Student: An arginine juts from a helix in the middle of this site, among small and hydrophobic neighbours. The target is the iron donor protein CyaY from unclassified Acidobacteriota, possibly one domain of it: MTEQQFRLEAGRALGEALRALVPLAERRGFDLDLQDGVLQLVFDSPAPAKFVASPHGPARQIWISALGRTYRLAWNAEASAFALEGEALPALLERLTLDFLDRHPG
The starting antibody Fv is: VH: QVQLVQSGAEVKKPGSSVKVSCKASGGTFRKYAYSWVRQAPGQGLEWMGGIFPKYGLINYAQKFQGRVTITADESTSTAYMELSSLRSEDTAVYYCARDKFMEEYLDFWGQGTLVTVSS VL: DIVMTQSPDSLAVSLGERATINCKSSQSLYYSLRKKNLLAWYQQKPGQPPKLLIYWASTRDSGVPDRFSGSGSGTDFTLTISSLQAEDVAVYYCQQSVRLTLTFGQGTKVEIK

This is the structural model for those sequences.
């Protein structure tokens, strides 16, 4: 995929991930922010934390930084989605978010 | 009761711009996304773009990229669509429609605004 | 963009008879995170704005008569009017919302035969 195609698809994927996460953010009380092509999930509870999802042009990937790890999602043409081991961007972010929220008793 | 009320019909010359308003009432404005859909005479529905005011998410159909600007004013509960460099092919009824952010379909539509582009 | 193709472009049906409209998408509309097919049907009567009939492929919107039903999954969907009434003369559109770029089918005109 070309650089221009990557920028287009990454922007679409991050916007779609934001839309998909809105119900969880409203229900669990964390913030969502998409500025300059960077999606952030910002948590105050159970502890201060931030997940960042951003495009990485040279690799043609979306990278997620969460809980001390980096997840590198490559474009899957059959699924028309950025994915890691078959897990698409919105699903991966939701799973990481629920793992974080549910594993930190107050 | 949810209501979307659009601004009145307009007649425009080629090369000019039009700005159509869509005032929402009967709900919490920022909790919904708003789409703009047009329909040329005798033609089908064509999505132009949309805005999700709470998150500032704005998306445009590629066909209109560079000519359309969609904005929202939360203080007046009003969405706007501005189309520039008008051509005769832009003669259409322009609708605004509401998307309930968790259900992803257009549940309420404005009455439509006829924009006529003629010399 | 996901291309939505309806068939037929128009049909004429006798009062009280069954009308069937098909919609095909260029990509699956099944959204695994929500476990729904994100396909909606709209009715547009002459001189009126579109009105939502069906969402999530098969769920009727409030106030829509039960003669309207939606079915299908993946890429193939159907709107059925089980017993056509005079007030059902309209153009019907399918629409996907799997992507942020929404797309409509070209429309199917339903007339009384």
């Amino acid at each position: 995929m070309t650089e221009q195609q990557f920028r287009l698809e990454a922007g679409r994927a991050l916007g779609e991930a934001l839309r998909a996460l809105v119900p969880l953010a409203e229900r669990r009380g964390f913030d969502l922010d998409l500025q300059d092509g960077v999606l952030q999930l910002v948590f105050d509870s159970p502890a201060p934390a931030k997940f960042v999802a951003s495009p990485h042009g040279p690799a043609r990937q979306i990278w997620i930084s969460a809980l001390g790890r980096t997840y590198r999602l490559a474009w899957n043409a059959e699924a028309s989605a950025f994915a890691l081991e078959g897990e698409a961007l919105p699903a991966l972010l939701e799973r990481l978010t629920l793992d974080f929220l549910d594993r930190h008793p107050g | 009761q949810v209501q979307l009320v659009q601004s009145g019909a307009e007649v425009k010359k080629p090369g000019s711009s039009v700005k159509v308003s869509c005032k929402a009432s009967g709900g919490t404005f920022r909790k919904y996304a708003y789409s703009w859909v047009r329909q040329a005479p005798g033609q089908g529905l064509e999505w132009m773009g949309g805005i999700f005011p709470k998150y500032g998410l704005i998306n445009y159909a590629q066909k209109f990229q560079g000519r359309v600007t969609i904005t929202a004013d939360e203080s007046t509960s009003t969405a706007y669509m501005e189309l520039s460099s008008l051509r005769s092919e832009d003669t259409a009824v322009y609708y605004c429609a509401r998307d309930k952010f968790m259900e992803e379909y257009l549940d309420f539509w404005g009455q439509g605004t006829l924009v006529t582009v003629s010399s | 963009d996901i291309v939505m193709t309806q068939s037929p472009d128009s049909l004429a049906v006798s009062l009280g008879e069954r009308a069937t409209i098909n919609c095909k998408s260029s990509q699956s509309l099944y959204y695994s995170l929500r476990k729904k097919n994100l396909l909606a049907w709209y009715q547009q009567k002459p001189g009126q704005p579109p009105k939502l009939l069906i969402y999530w492929a098969s769920t009727r919107d409030s106030g829509v008569p039960d003669r309207f039903s939606g079915s299908g999954s993946g890429t193939d969907f159907t709107l059925t009017i089980s017993s056509l009434q005079a007030e059902d003369v309209a153009v019907y559109y399918c629409q996907q919302s799997v992507r942020l770029t929404l797309t409509f089918g070209q429309g199917t005109k339903v007339e009384i035969k």

Tutor: That is the target's Arg19. Antibody residues carry a VH or VL label, numbered sequentially along each chain, and unlabelled residues are the target's. All structures and binding effects here are computed, not measured. Each round is compared with the baseline, the best design so far.

Student: Round one is VL p.Arg99Thr. This CDR-L3 arginine forms salt bridges with Glu9 and Glu16 and rests against Glu16.

Tutor: Computed binding goes down sharply, so the baseline stays. The variant has no dependable pose, but a short, neutral threonine presumably cannot replace those charge pairs.

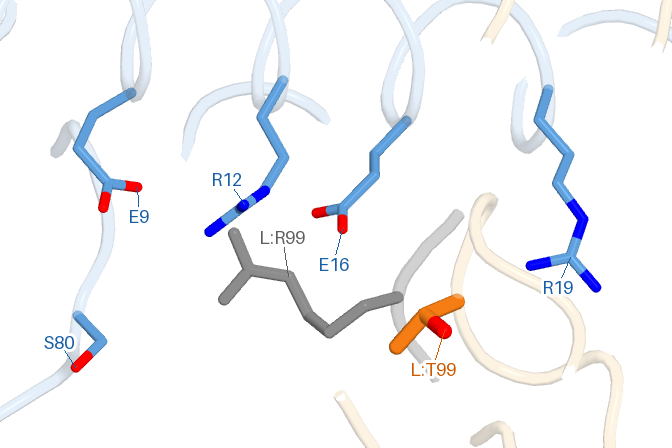
VL p.Arg99Thr near Glu9, Arg12 and Glu16, with the old side chain gray, the new one orange and target residues blue. The close-ups each come from a single predicted structure, whose polar contacts are dashed; the text goes by what most predictions agree on, which may be fewer bonds.

Student: What about VL p.Arg99Ser, at the same salt-bridging position?

Tutor: It also ranks far lower and is dropped. Again the antibody cannot be placed reliably. Both results suggest that this acidic patch favors a long, positive side chain.

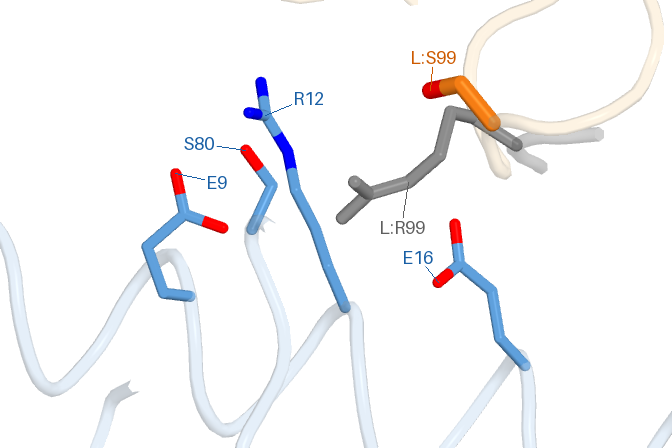
VL p.Arg99Ser, overlaid on the baseline pose near Glu9 and Glu16.

Student: In CDR-H3, VH Met102 lies against Pro23. How does VH p.Met102Leu fare?

Tutor: It is expected to hurt badly and is set aside. With the pose uncertain, no contacts explain why. Both residues are hydrophobic, so shape may be what matters.

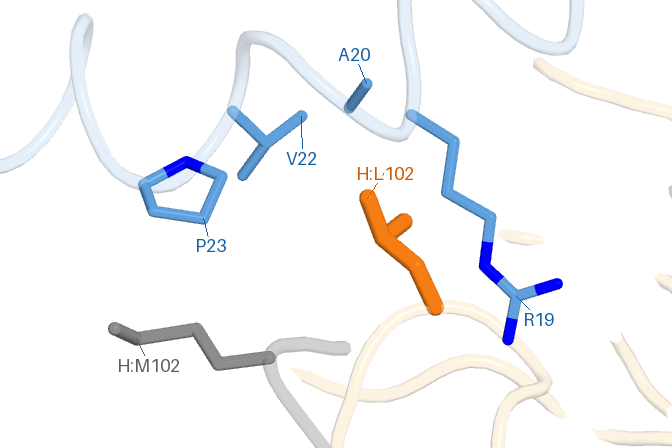
VH p.Met102Leu, overlaid on the baseline pose near Val22 and Pro23.

Student: Its neighbour VH Phe101 contacts Val22 and Glu26. What does VH p.Phe101Leu do?

Tutor: It ranks higher and becomes the baseline. The leucine only grazes Val22 and Pro23, while VL Arg99 gains a backbone hydrogen bond to Arg19. Several contacts go, including the VH Tyr55 hydrogen bond to Glu26 and a VL Asp1 salt bridge to Arg12. The contacts hardly explain the gain, though a smaller residue may let the loops settle differently.

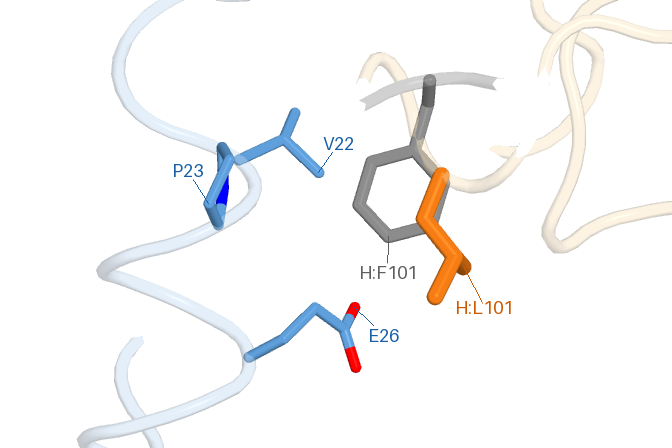
VH p.Phe101Leu beside Val22, Pro23 and Glu26.

Student: Round five is VH p.Glu104Phe. That CDR-H3 glutamate both leans on Arg19 and forms a salt bridge with it.

Tutor: Computed binding goes up, and the edit is carried forward. Phenylalanine still lies against Arg19, while VL Tyr31 loosens its contact with Ala20. An aromatic ring can cover an arginine's long chain and flat charged group, which may be worth more here than the salt bridge.

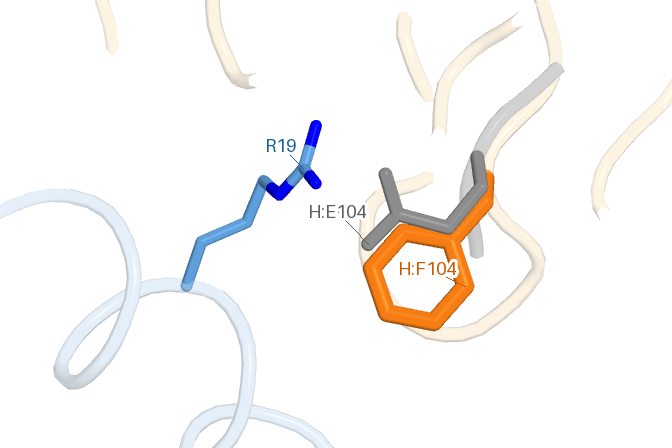
VH p.Glu104Phe beside Arg19.

Student: Next come VH p.Phe52Met, VL p.Tyr31Phe and VL p.Arg34Glu together. In CDR-H2, VH Phe52 contacts Val22. In CDR-L1, VL Tyr31 brushes Ala20, and VL Arg34 bonds to Glu94 and the Ala20 backbone.

Tutor: The trio is expected to enhance affinity, and all three join the baseline. VH Met52 meets Arg19, VL Phe31 sits on Ala20, and VL Glu34 touches Pro23 and pairs with Arg27. VH Asp99 gains a salt bridge to Arg19 and VH Leu101 a backbone hydrogen bond, while VL Ser97 and VL Val98 lose theirs. The new charge pair and the enclosure of Arg19 plausibly contribute, but no edit can be credited alone.

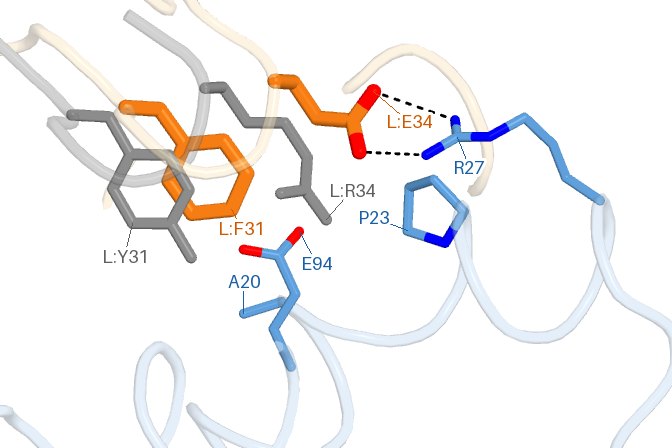
VL p.Arg34Glu and VL p.Tyr31Phe among Ala20, Pro23, Arg27 and Glu94.

Student: Round seven combines VH p.Tyr55Phe, VH p.Phe104Tyr and VL p.Leu33Val. VH Tyr55 covers Leu18, Val22 and Leu32, and in this baseline hydrogen-bonds to Glu26 again. VH Phe104 contacts Arg19 and Pro23, and VL Leu33 contacts Ala20, Pro90 and Glu94.

Tutor: This ranks much lower, so none is kept. VH Phe55 retains the packing without the hydrogen bond, VL Val33 keeps the same partners, and VH Tyr104 bonds to the backbone of Arg19 and Ala20. VH Leu101 loses its hold on Arg19. The added hydroxyl may disturb the loop, but the cause is not isolated.

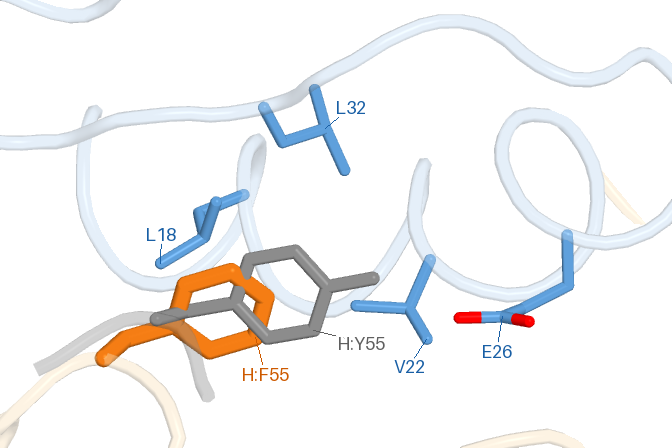
VH p.Tyr55Phe with Leu18, Val22, Glu26 and Leu32.

Student: And VH p.Tyr55Thr with VH p.Phe104Asn and VL p.Arg99Ser? The two aromatics have the contacts just described, and VL Arg99 now sits near the like-charged Arg12.

Tutor: Computed binding goes down steeply, and the baseline stands. No trustworthy pose emerges. Removing two rings probably costs hydrophobic contact, although the serine edit alone already ranked far lower in an earlier design.

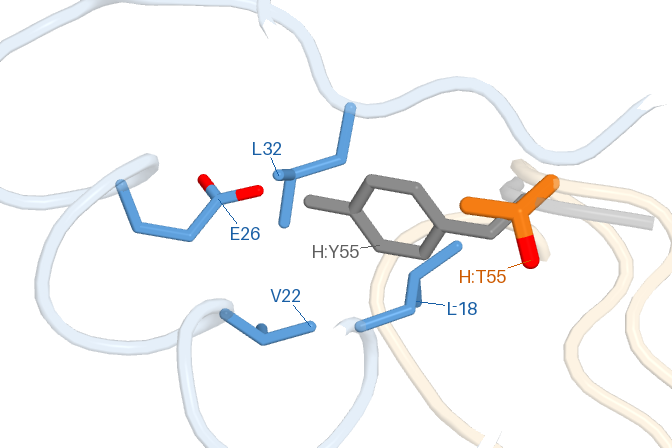
VH p.Tyr55Thr, overlaid on the baseline pose near Leu18, Val22, Glu26 and Leu32.

Student: Round nine brings VH p.Ala33Gly, VH p.Lys100His and VH p.Met102Ile. The CDR-H1 alanine has no consistent contact, the lysine skims Arg19, and the methionine touches Pro23 and Glu26.

Tutor: The set is expected to help and forms the new baseline. VH Gly33 makes no lasting contact and VH His100 still skims Arg19, but VH Ile102 adds Val22 to its partners. VL Leu100 gains a backbone hydrogen bond to Glu16, and VL Arg99 no longer crowds Arg12. Isoleucine may fit this helix better than leucine does, though the background differs and the edits come together.

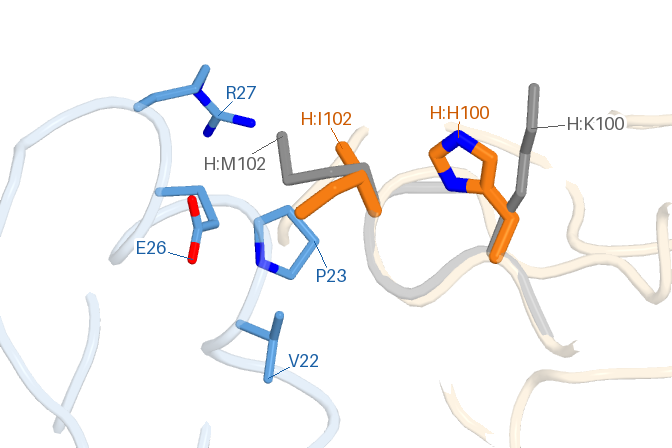
VH p.Met102Ile and VH p.Lys100His, with Val22, Pro23, Glu26 and Arg27.

Student: What about VH p.Tyr55Ser alone? The tyrosine now covers Leu18, Val22 and Leu32 without a hydrogen bond.

Tutor: That is expected to reduce affinity, so tyrosine stays. Serine reaches only Leu18, which VH Met52 now touches too. The likely cost is leaving Val22 and Leu32 uncovered.

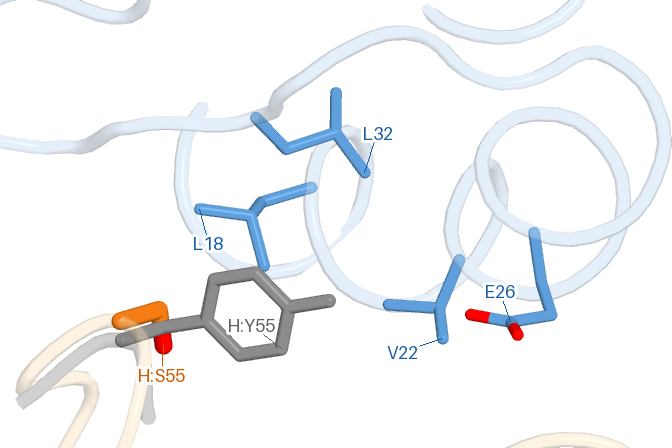
VH p.Tyr55Ser facing Leu18, Val22, Glu26 and Leu32.

Student: Nearby in CDR-H2, VH Leu57 rests on Gly15. How does VH p.Leu57His compare?

Tutor: It ranks about level, and the baseline is unchanged. Histidine contacts Leu18 instead, as does VH Met52, and VL Leu33 picks up Ala91. This seems to be an even exchange of contacts.

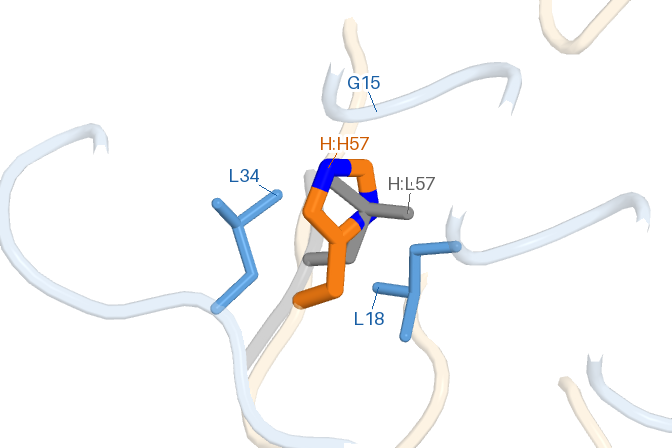
VH p.Leu57His near Gly15, Leu18 and Leu34.

Student: Round twelve joins VH p.Tyr55Gln, VH p.Leu57Phe and VL p.Leu100Val. The first two replace the residues on the hydrophobic patch and Gly15. In CDR-L3, VL Leu100 contacts Gly15, Glu16 and Arg19, with that backbone bond to Glu16.

Tutor: Computed binding goes down, and the edits are discarded. VH Gln55 loses Val22 but makes a backbone-to-backbone bond with Leu34, and VH Phe57 spans Gly15, Leu18 and Leu34. VL Val100 gives up Gly15 and the hydrogen bond, while VH Met52 and VH Leu101 leave Arg19. The gains at the edge apparently fail to offset these central losses.

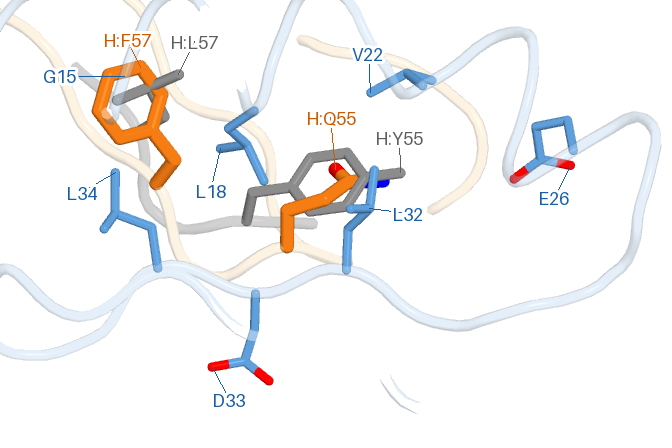
VH p.Tyr55Gln and VH p.Leu57Phe near Gly15, Leu18, Val22, Leu32 and Leu34.

Student: VL Thr101 only just reaches Glu16. What comes of VL p.Thr101Ile?

Tutor: Computed binding holds about steady, and the edit is not adopted. Isoleucine makes no persistent contact, so this position probably contributes little.

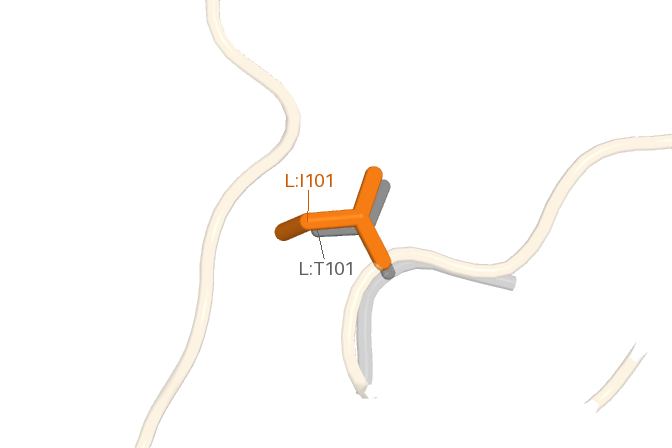
VL p.Thr101Ile, with no target residue close enough to be drawn.

Student: And VL p.Leu100Gln, replacing the leucine that lies over Gly15, Glu16 and Arg19?

Tutor: The ranking is much the same, so leucine remains. Glutamine keeps the packing and backbone bond at Glu16 and adds a hydrogen bond to the Arg12 backbone. Arg19 loses VH Asp99 and VH Leu101 as partners but gains a backbone bond from VL Ser97. These changes may roughly cancel.

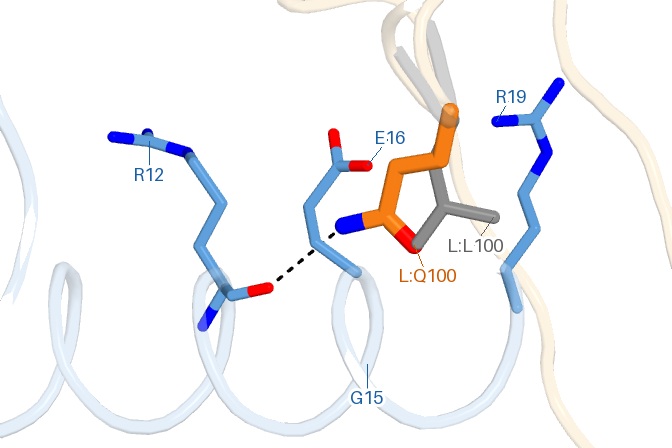
VL p.Leu100Gln among Arg12, Gly15, Glu16 and Arg19.

Student: Round fifteen has VH p.Asp99Glu, VH p.Ile102Phe and VL p.Leu100His. The aspartate pairs with Arg19, the isoleucine covers Val22, Pro23 and Glu26, and the leucine sits as before.

Tutor: They are expected to reduce affinity greatly, and none is kept. VH Glu99 preserves the salt bridge, but VH Phe102 touches only Glu26. VL His100 retains Arg19 and the backbone bond but loses its packing on Gly15 and Glu16, and VH Leu101 leaves Arg19. Uncovering Val22 and Pro23 is a plausible cause, though not an isolated one.

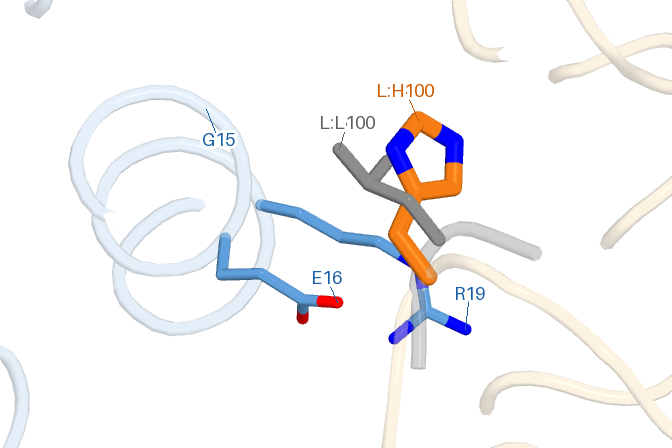
VL p.Leu100His beside Gly15, Glu16 and Arg19.

Student: Which design is best overall?

Tutor: The one from round nine, which ranks far higher than the start and has a confidently predicted interface. It carries VH p.Ala33Gly, p.Phe52Met, p.Lys100His, p.Phe101Leu, p.Met102Ile and p.Glu104Phe, plus VL p.Tyr31Phe and p.Arg34Glu: VH: QVQLVQSGAEVKKPGSSVKVSCKASGGTFRKYGYSWVRQAPGQGLEWMGGIMPKYGLINYAQKFQGRVTITADESTSTAYMELSSLRSEDTAVYYCARDHLIEFYLDFWGQGTLVTVSS VL: DIVMTQSPDSLAVSLGERATINCKSSQSLYFSLEKKNLLAWYQQKPGQPPKLLIYWASTRDSGVPDRFSGSGSGTDFTLTISSLQAEDVAVYYCQQSVRLTLTFGQGTKVEIK

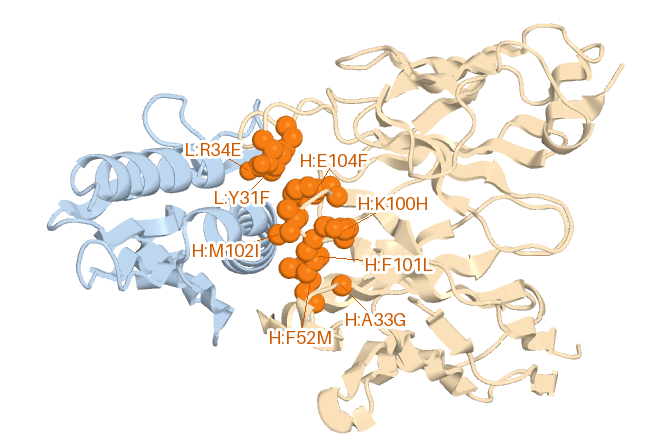
The final complex, with the target pale blue, the binder pale orange and side chains that differ from the start as orange spheres.

Student: So what does this target want from a binder?

Tutor: The predictions favor surrounding Arg19 with hydrophobic side chains, VH Met52, VH Leu101 and VH Phe104, while VH Asp99 supplies a countercharge. They favor tyrosine at VH 55 over Leu18, Val22 and Leu32, and a long, positive residue at VL 99 beside Glu16. The best design also covers Val22 and Pro23 with VH Ile102 and Ala20 with VL Phe31 and VL Leu33, and pairs VH Lys54 with Glu26 and VL Glu34 with Arg27, though none of these is isolated as a gain.

VH 57, VL 100 and VL 101 each tolerate the single edit tried there. The predictions argue against small polar residues at VL 99 or VH 55, against leucine at VH 102 and, less certainly, against phenylalanine there.